# Fitting a nanobody to the strand edge of a VapC toxin

An exposed β-strand edge beside a helix poses a mixed chemical problem. The strand offers backbone groups that need precisely aligned hydrogen-bond partners, while the surface around it combines nonpolar side chains with flexible, charged ones. A binder has to cover this uneven ground without crowding it or burying polar groups that lack partners. Here the site belongs to a VapC family toxin of a type II toxin-antitoxin system from Actinomycetota, and the binder is a nanobody.

Target sequence: MPVVYAAGALLAAERGDDRFQTLHLHCLSQEICPIVPAPVLAQVWRDGARQARLSRALRGCVVEPTSEVVARNAGVLLGRSGTSDAVDAIVVTTAIHHAALVATSDPDDLNLLWGVSGARRKLSMFAF

Starting nanobody: EVQLVESGGGLVQAGGSLRLFCAASGFTVSDYHMAWLRQAPGKRREWVATISIEGFTLYADSVKDRFTISRDNAKNTVSLQMNSLKPEDTAIYFCARAKFFVFTIDVSTYAYWGQGTQVTVSS

Here is the predicted structure of the unmutated complex.
């Protein structure tokens, strides 16, 4: 089962949150490399010397660049929903493309974007 | 009308096994994250295990490697196989459905649960 980390997951990693540890250790035990969309990393990364927990968590992840296809599809979600959070739309688009579960602290915002996507599959979310 | 009915509880010796069943009606179990919760005497209800819509399974540390959550989509049921039972597993066990398409390692995402089934593990 692919997993996408939104910013809330990376912030939980940084805090040492038990919910993150449970999910992340499960992913590692199943040889799942969680996908971090590159713009999500930009939301949380500041100074690696002061973010040791986040750095350790990222070693088990794959940071995924945002392609033009993903960017255009994310823009369509923003237009349909009347919202403006491009990174949330990229997270949702990435989860659609990978058929992934999303780990997030903002499940309502992502569910709104998923609802306008036309996907028949429901977005599975792990919440912080 | 959403209904969840738990069964399979009982009295068992430490080290023994039980299998709990949850019969769901009013919805399809494969469309929701399903969980087992438990409440020991004098304690708060706690999360035990979740099976996601996609079949992703997650367990509380206290039951990991001893309990297995599964579902039978044809029978619209969820099960909890409990092995190597300990006295601290004594609780009322509840089958639960997520409120939305969200789950976590606590009870906060689960909005519906049944009456529960008592599991008592004697030493």
């Amino acid at each position: 089962m692919p997993v996408v980390y939104a910013a809330g997951a990376l912030l939980a990693a940084e805090r040492g949150d038990d919910r993150f540890q449970t999910l992340h250790l499960h992913c590692l035990s199943q040889e799942i490399c969680p996908i971090v969309p590159a713009p999500v990393l930009a939301q949380v990364w500041r100074d690696g010397a002061r973010q040791a927990r986040l750095s350790r968590a990222l070693r088990g992840c794959v940071v995924e660049p945002t392609s033009e296809v993903v960017a255009r599809n994310a823009g369509v979600l923003l237009g349909r929903s009347g919202t403006s959070d491009a990174v949330d739309a990229i997270v949702v688009t990435t989860a659609i493309h990978h058929a992934a579960l999303v780990a997030t602290s903002d499940p309502d915002d992502l569910n709104l974007l998923w609802g306008v996507s036309g996907a028949r599959r429901k977005l599975s979310m792990f919440a912080f | 009308e959403v209904q969840l009915v738990e069964s399979g509880g009982g009295l068992v010796q430490a080290g023994g096994s039980l299998r709990l069943f949850c019969a769901a009606s009013g919805f399809t179990v494969s469309d929701y994250h399903m969980a087992w919760l438990r409440q020991a005497p004098g304690k708060r209800r706690e999360w035990v295990a979740t099976i996601s819509i996609e079949g992703f399974t997650l367990y509380a540390d206290s039951v990991k490697d001893r309990f297995t959550i599964s579902r039978d989509n044809a029978k619209n049921t969820v099960s909890l196989q409990m092995n190597s039972l300990k006295p601290e597993d004594t609780a009322i066990y509840f089958c639960a459905r997520a409120k939305f398409f969200v789950f976590t390692i606590d009870v906060s995402t689960y909005a519906y649960w049944g009456q529960g089934t008592q599991v008592t593990v004697s030493s």

None of these binders has been made or assayed, so every structure and binding effect is a prediction. Residues are numbered sequentially along each chain, without an antibody numbering scheme.

In the starting model, the nanobody's CDR3 loop runs along the target strand at M125 and A127. Its CDR2 loop meets the target helix carrying T22, L23 and H26, and also reaches target M1 and R121. Each mutant is built from the best design so far, called the reference, and compared with it.

## F101N

The CDR3 mutation F101N is predicted to boost binding greatly. The phenylalanine rests against target K122, while its backbone hydrogen-bonds to that of M125. Asparagine preserves the backbone pairing, lies against target L123, and adds hydrogen bonds to N111 and the L123 backbone.

An amide can both donate and accept hydrogen bonds, which suits these polar surroundings, although removing a bulky ring may itself be the benefit. The mutant becomes the reference.

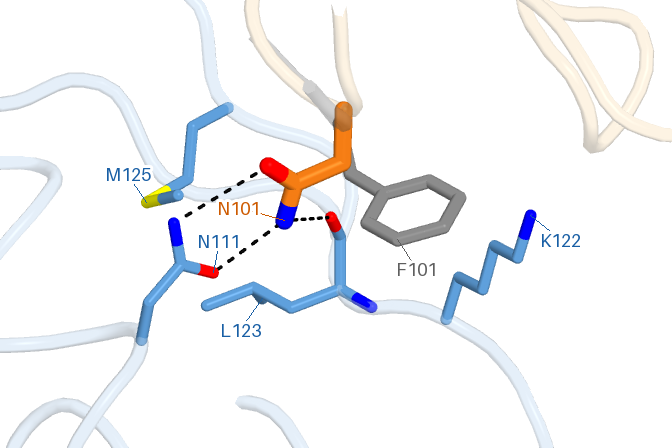
Binder mutation F101N, with the old side chain in gray, the new one in orange, and target N111, K122, L123 and M125 in blue. Throughout, dashed lines are the polar contacts of just the one model drawn; a bond that most other predictions lack is treated as absent in the text.

## F56S

F56S, in CDR2, is computed to be strongly unfavorable. The phenylalanine ring sits among target M1, L23, H26 and L101, whereas serine only grazes M1. A small hydroxyl side chain cannot shield this largely nonpolar patch from water, which probably accounts for the loss. The reference keeps F56.

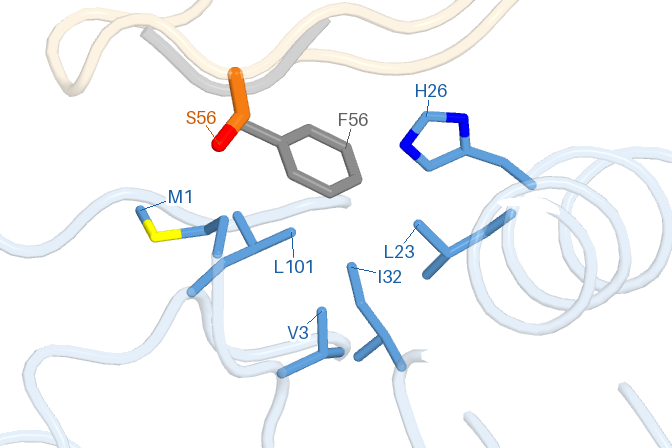
Binder mutation F56S among target M1, V3, L23, H26, I32 and L101.

## L58S

With L58S, further along CDR2, the design ranks far lower. Leucine touches T22 and H26 on the target helix and F126 on the strand, spanning the two elements. The model cannot place the serine reliably, so its contacts are unknown. Loss of the hydrophobic bridge is a reasonable explanation, and L58 stays.

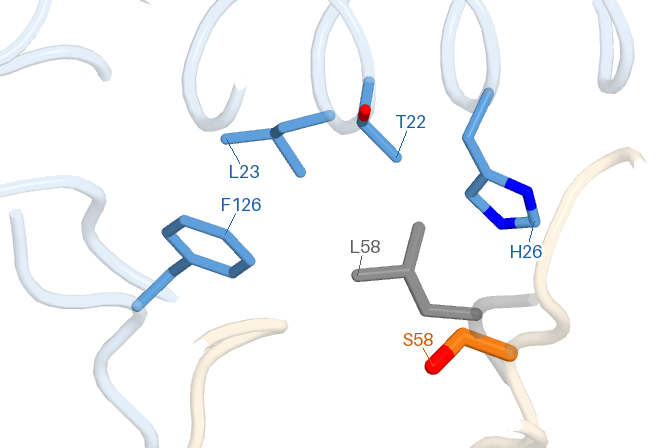
Binder mutation L58S beside target T22, L23, H26 and F126.

## V29F and T104S

Combining V29F in CDR1 with T104S in CDR3 is predicted to be beneficial. Neither valine nor phenylalanine at binder position 29 has a persistent contact with the target. At 104, serine retains threonine's hydrogen bond to the backbone of target A127. Elsewhere, binder L58 loses touch with target T22, and binder V102 with target M125.

These contacts do not explain the gain, and neither mutation can be credited alone. Both are carried forward.

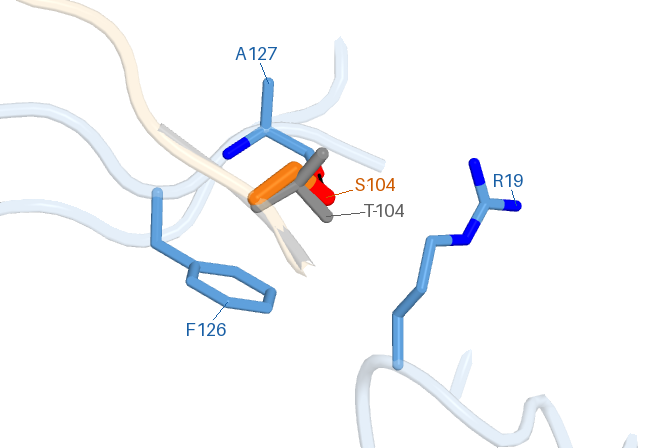
Binder mutation T104S near target R19, F126 and A127.

## E54Y and F103L

The mutant carrying E54Y in CDR2 and F103L in CDR3 is less likely to bind, by the model. Glutamate forms a salt bridge with target R121 and a hydrogen bond to S124. Tyrosine gives up both, instead leaning on R121 and bonding to the K122 backbone, while still touching M1.

Leucine at binder position 103 maintains the backbone pairing and the contact with target F126, but loses the ring's packing against target L101 and M125. Binder S104 also loses its bond to target A127, though framework residue W47 now reaches target T22. Either the missing charge or the reduced packing could be responsible, and neither mutation is kept.

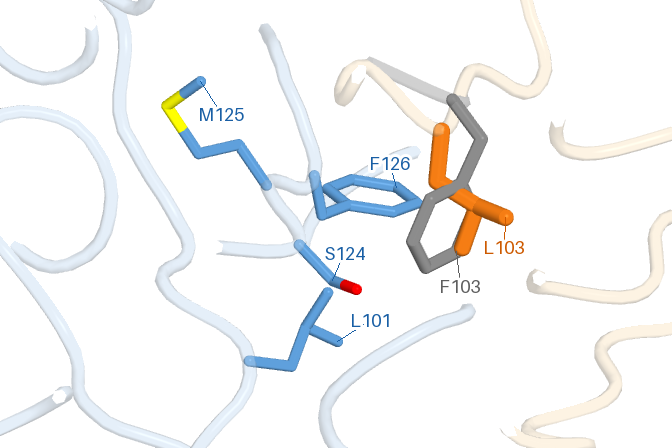
Binder mutation F103L with target L101, S124, M125 and F126.

## D31W and V102L

Together, D31W in CDR1 and V102L in CDR3 are predicted to diminish binding sharply. Tryptophan lies against target K122, which the aspartate only brushes. Leucine keeps valine's contacts with target P107 and A127 and adds M125.

The added contacts leave the drop unexplained. Leucine might fit the strand less well than a β-branched residue, or tryptophan might be poorly accommodated, but the pair cannot separate these ideas. The reference is unchanged.

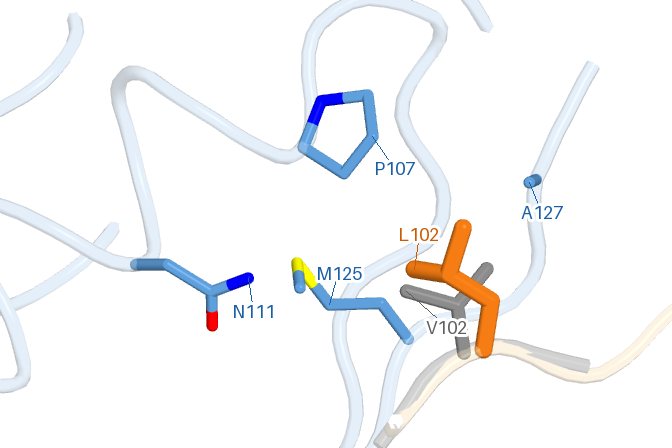
Binder mutation V102L next to target P107, N111, M125 and A127.

## F56Y

Adding a hydroxyl to the CDR2 ring through F56Y is computed to be unfavorable. Tyrosine still meets target M1, L23, H26 and L101, but lacks the contact with V3 that phenylalanine makes in the current reference. The backbone hydrogen bond from neighboring binder T57 to target H26 also disappears. The hydroxyl may be awkward to fit into a nonpolar patch, nudging the loop aside. F56 is retained.

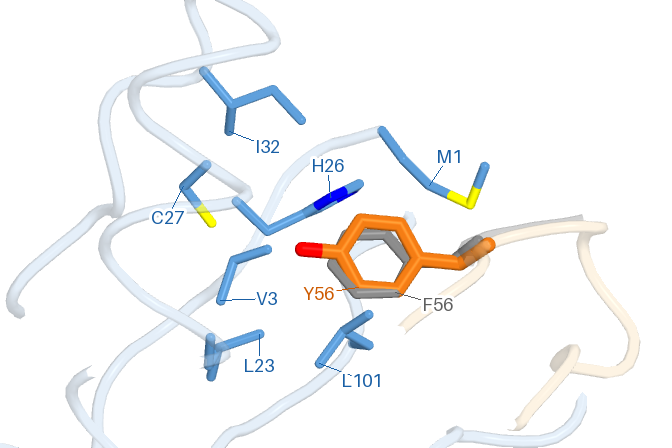
Binder mutation F56Y among target M1, V3, L23, H26, C27, I32 and L101.

## T57V

T57V, also in CDR2, is predicted to be neutral. Both residues hydrogen-bond to target H26 through their backbone. Exchanging the side-chain hydroxyl for a methyl group preserves that bond and roughly the same shape, which plausibly explains the tolerance. The reference keeps T57.

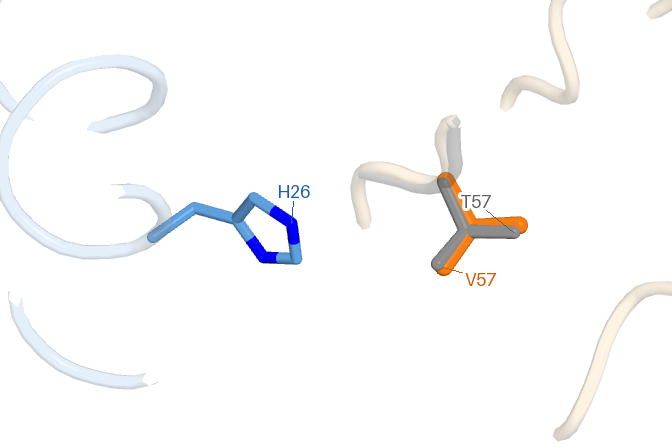
Binder mutation T57V beside target H26.

## S52I

The CDR2 mutant S52I ranks higher than the reference. Serine has no lasting contact with the target, while isoleucine reaches the nonpolar residue M1. Other contacts appear too: binder H33 hydrogen-bonds to target S124, and binder W47 and L58 both meet target T22.

The larger, branched side chain may help by filling space or by settling the surrounding residues against the target. S52I joins the reference.

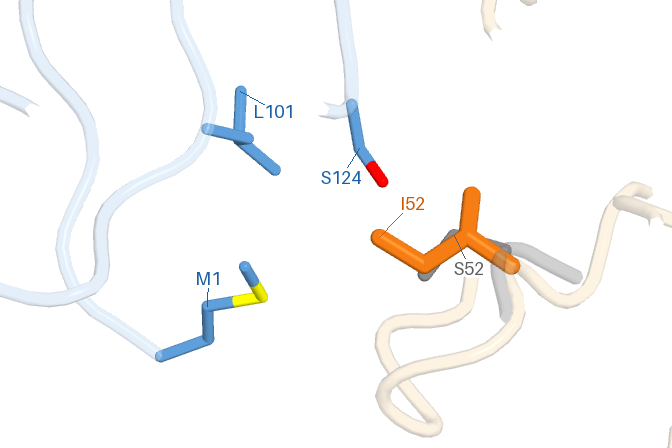
Binder mutation S52I with target M1, L101 and S124.

## E54D and F100S

Pairing E54D in CDR2 with F100S in CDR3 makes the nanobody more likely to bind, by the model. The shorter aspartate retains the salt bridge to target R121 and the contact with M1, but drops the hydrogen bond to S124. Serine at 100 gives up phenylalanine's contact with target N111 and finds no stable replacement. Meanwhile, binder I105 gains a contact with target D18, and binder H33 loses its hydrogen bond to target S124.

The contacts offer no clear reason for the improvement, which belongs to the pair. Both mutations enter the reference.

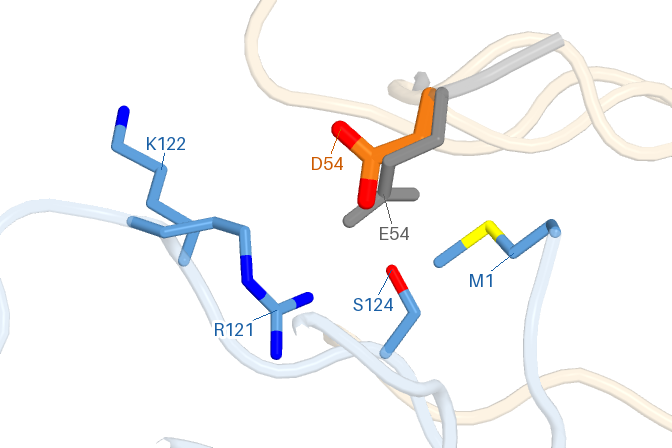
Binder mutation E54D near target M1, R121, K122 and S124.

## N101L

In CDR3, N101L leaves the ranking about where it is. Leucine loses asparagine's hydrogen bonds to target N111 and the L123 backbone, but nestles against K122 and L123 and keeps the backbone pairing with M125.

The amide's bonds therefore seem replaceable by packing. Asparagine and leucine are similar in shape, so the earlier gain over phenylalanine may owe as much to size as to polarity. N101 remains in the reference.

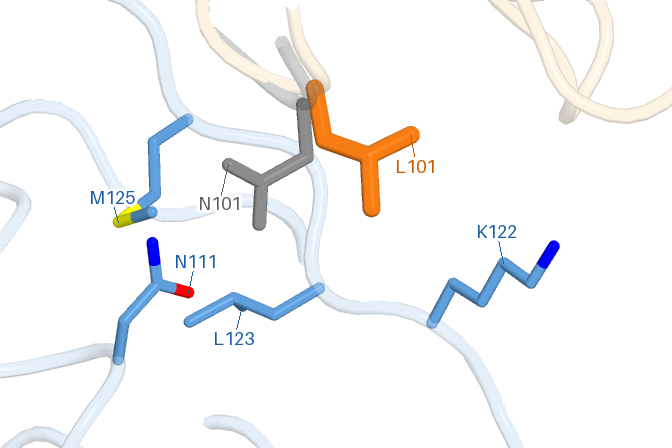
Binder mutation N101L with target N111, K122, L123 and M125.

## D31Q

Removing a CDR1 charge with D31Q is computed to be neutral. In the current reference, aspartate forms a salt bridge with target K122, which glutamine scarcely reaches. Binder I105 also loses its contact with target D18. Surface salt bridges often contribute little because water solvates the separated charges well, and that may be the case here. The mutation is not adopted.

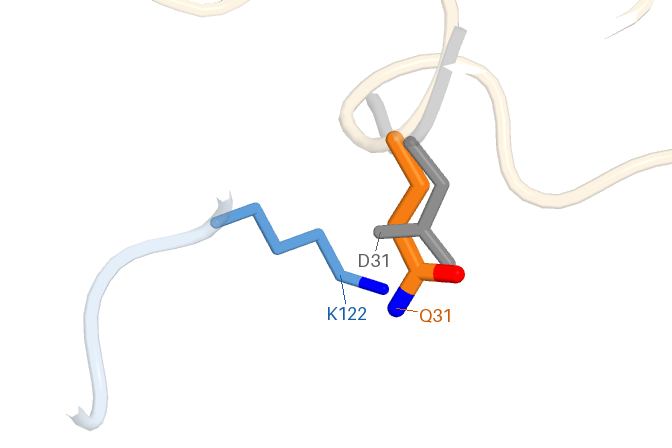
Binder mutation D31Q beside target K122.

## S104G

The CDR3 mutant S104G is about as likely to bind as the reference, by the model. Glycine loses the hydrogen bond to the backbone of target A127 and only skims F126. The salt bridge from binder D106 to target R19 goes as well, as does the contact between binder I105 and target D18. These interactions apparently add little on balance. The reference keeps S104.

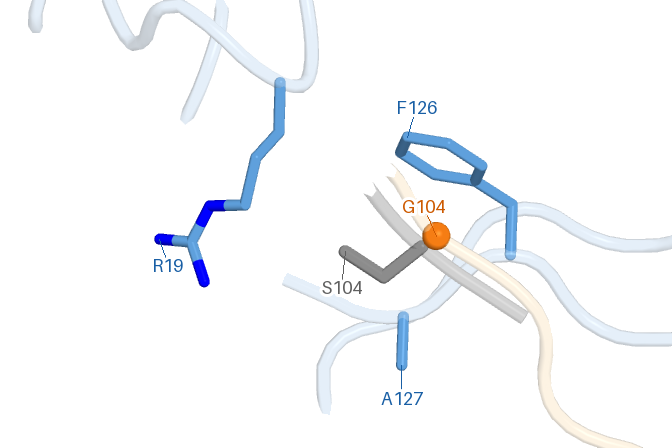
Binder mutation S104G near target R19, F126 and A127.

## F103T

F103T, in CDR3, is predicted to be strongly deleterious. Threonine preserves the backbone hydrogen bonds with target M125 and A127 and still touches F126. However, the ring's packing against target L101 and M125 is gone, and binder I105 no longer meets target D18.

Strand pairing alone thus appears insufficient without a large side chain covering the adjacent nonpolar surface. F103L loses the same packing, which fits this reading, although its effect is entangled with that of E54Y. F103 stays.

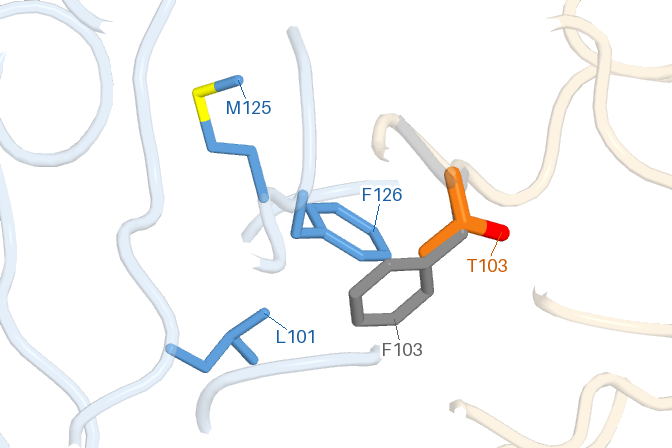
Binder mutation F103T against target L101, M125 and F126.

## F56M

The CDR2 mutation F56M has little effect on predicted binding. Methionine holds on to target M1, H26 and L101 but not L23, and binder D54 gains a hydrogen bond to target S124. Taken with the serine and tyrosine mutants, this suggests that the patch needs nonpolar bulk, which a flexible thioether can supply about as well as a ring. The reference retains F56.

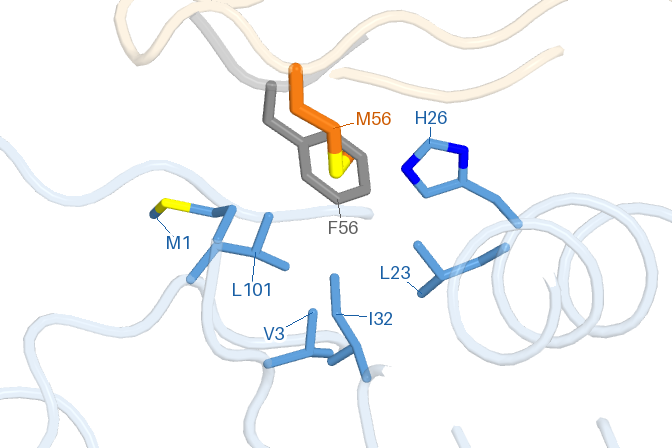
Binder mutation F56M among target M1, V3, L23, H26, I32 and L101.

## I52T

With I52T in CDR2, the design ranks about level with the reference. Threonine loses isoleucine's contact with target M1 and makes only a glancing one with S124.

Packing against M1 is therefore unlikely to be the whole reason that isoleucine outranks serine. Isoleucine and threonine both branch at the β-carbon, and that shared shape may support the loop. I52 is kept.

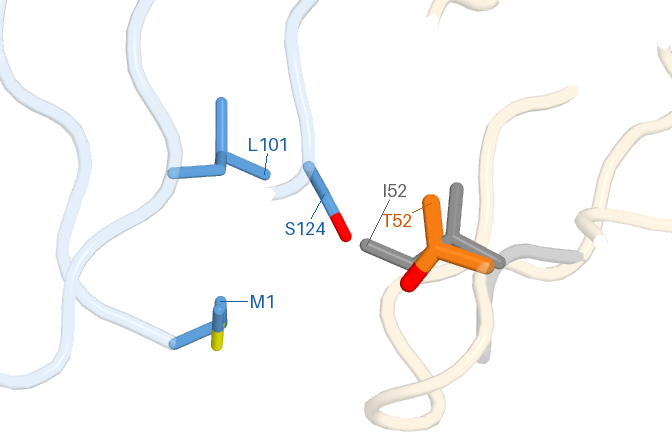
Binder mutation I52T with target M1, L101 and S124.

## V102T and S104T

The CDR3 pair V102T and S104T is predicted to be neutral. Threonine at 102 resembles valine in shape and touches the same target residues, P107, M125 and A127. Threonine at 104 keeps the hydrogen bond to the A127 backbone and adds contact with target F126. These conservative exchanges seem to leave the fit largely intact, and neither is carried forward.

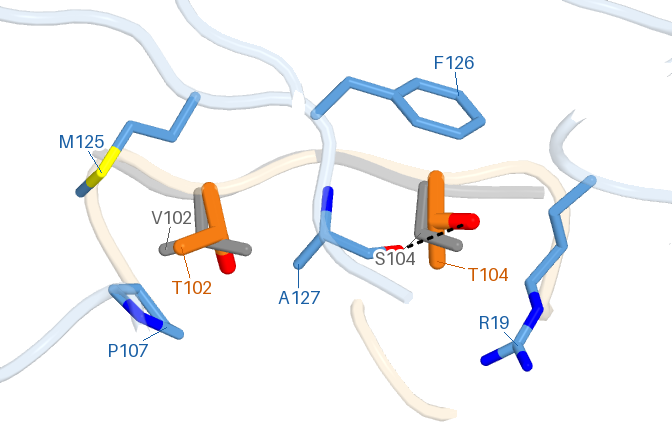
Binder mutations V102T and S104T with target R19, P107, M125, F126 and A127.

## The final design

The best design overall is the reference established by E54D and F100S. It carries V29F, S52I, E54D, F100S, F101N and T104S, ranks far higher than the starting nanobody, and has a confidently predicted interface.

Final nanobody: EVQLVESGGGLVQAGGSLRLFCAASGFTFSDYHMAWLRQAPGKRREWVATIIIDGFTLYADSVKDRFTISRDNAKNTVSLQMNSLKPEDTAIYFCARAKSNVFSIDVSTYAYWGQGTQVTVSS

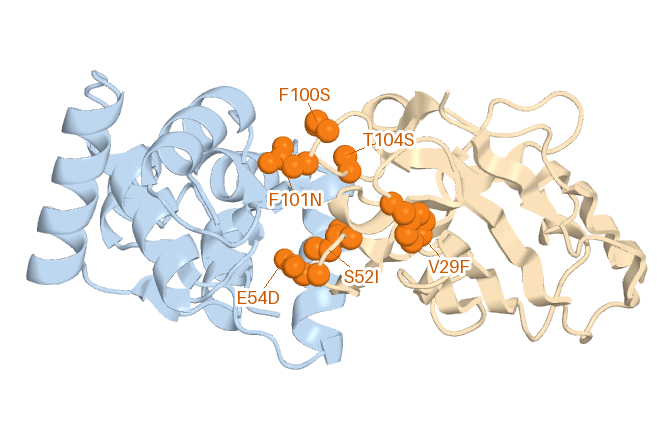
The whole final complex, with the target in pale blue, the binder in pale orange, and side chains that differ from the start as orange spheres.

## What this target wants from a binder

The predictions favor a CDR3 whose backbone pairs with target M125 and A127, supported by hydrophobic side chains covering the strand and the neighboring helix. Binder positions 56, 58 and 103 give the clearest evidence. Position 56 suits phenylalanine or methionine, leucine at 58 spans helix and strand, and phenylalanine at 103 covers target L101, M125 and F126.

Around that core, the model prefers a medium-sized residue such as asparagine or leucine at binder position 101, and isoleucine or threonine at 52. Valine or threonine fits at 102. Every reference has an acidic residue at 54 facing target R121, although no single mutation isolates its value. Binder positions 31, 57 and 104 tolerate the modest changes tried.

The predictions argue against small polar residues at binder positions 56, 58 and 103, tyrosine at 56, serine at 52 and phenylalanine at 101. They also disfavor the combinations E54Y with F103L and D31W with V102L. Across the site, they favor keeping the nonpolar surface covered with side chains of the right size over simply adding contacts.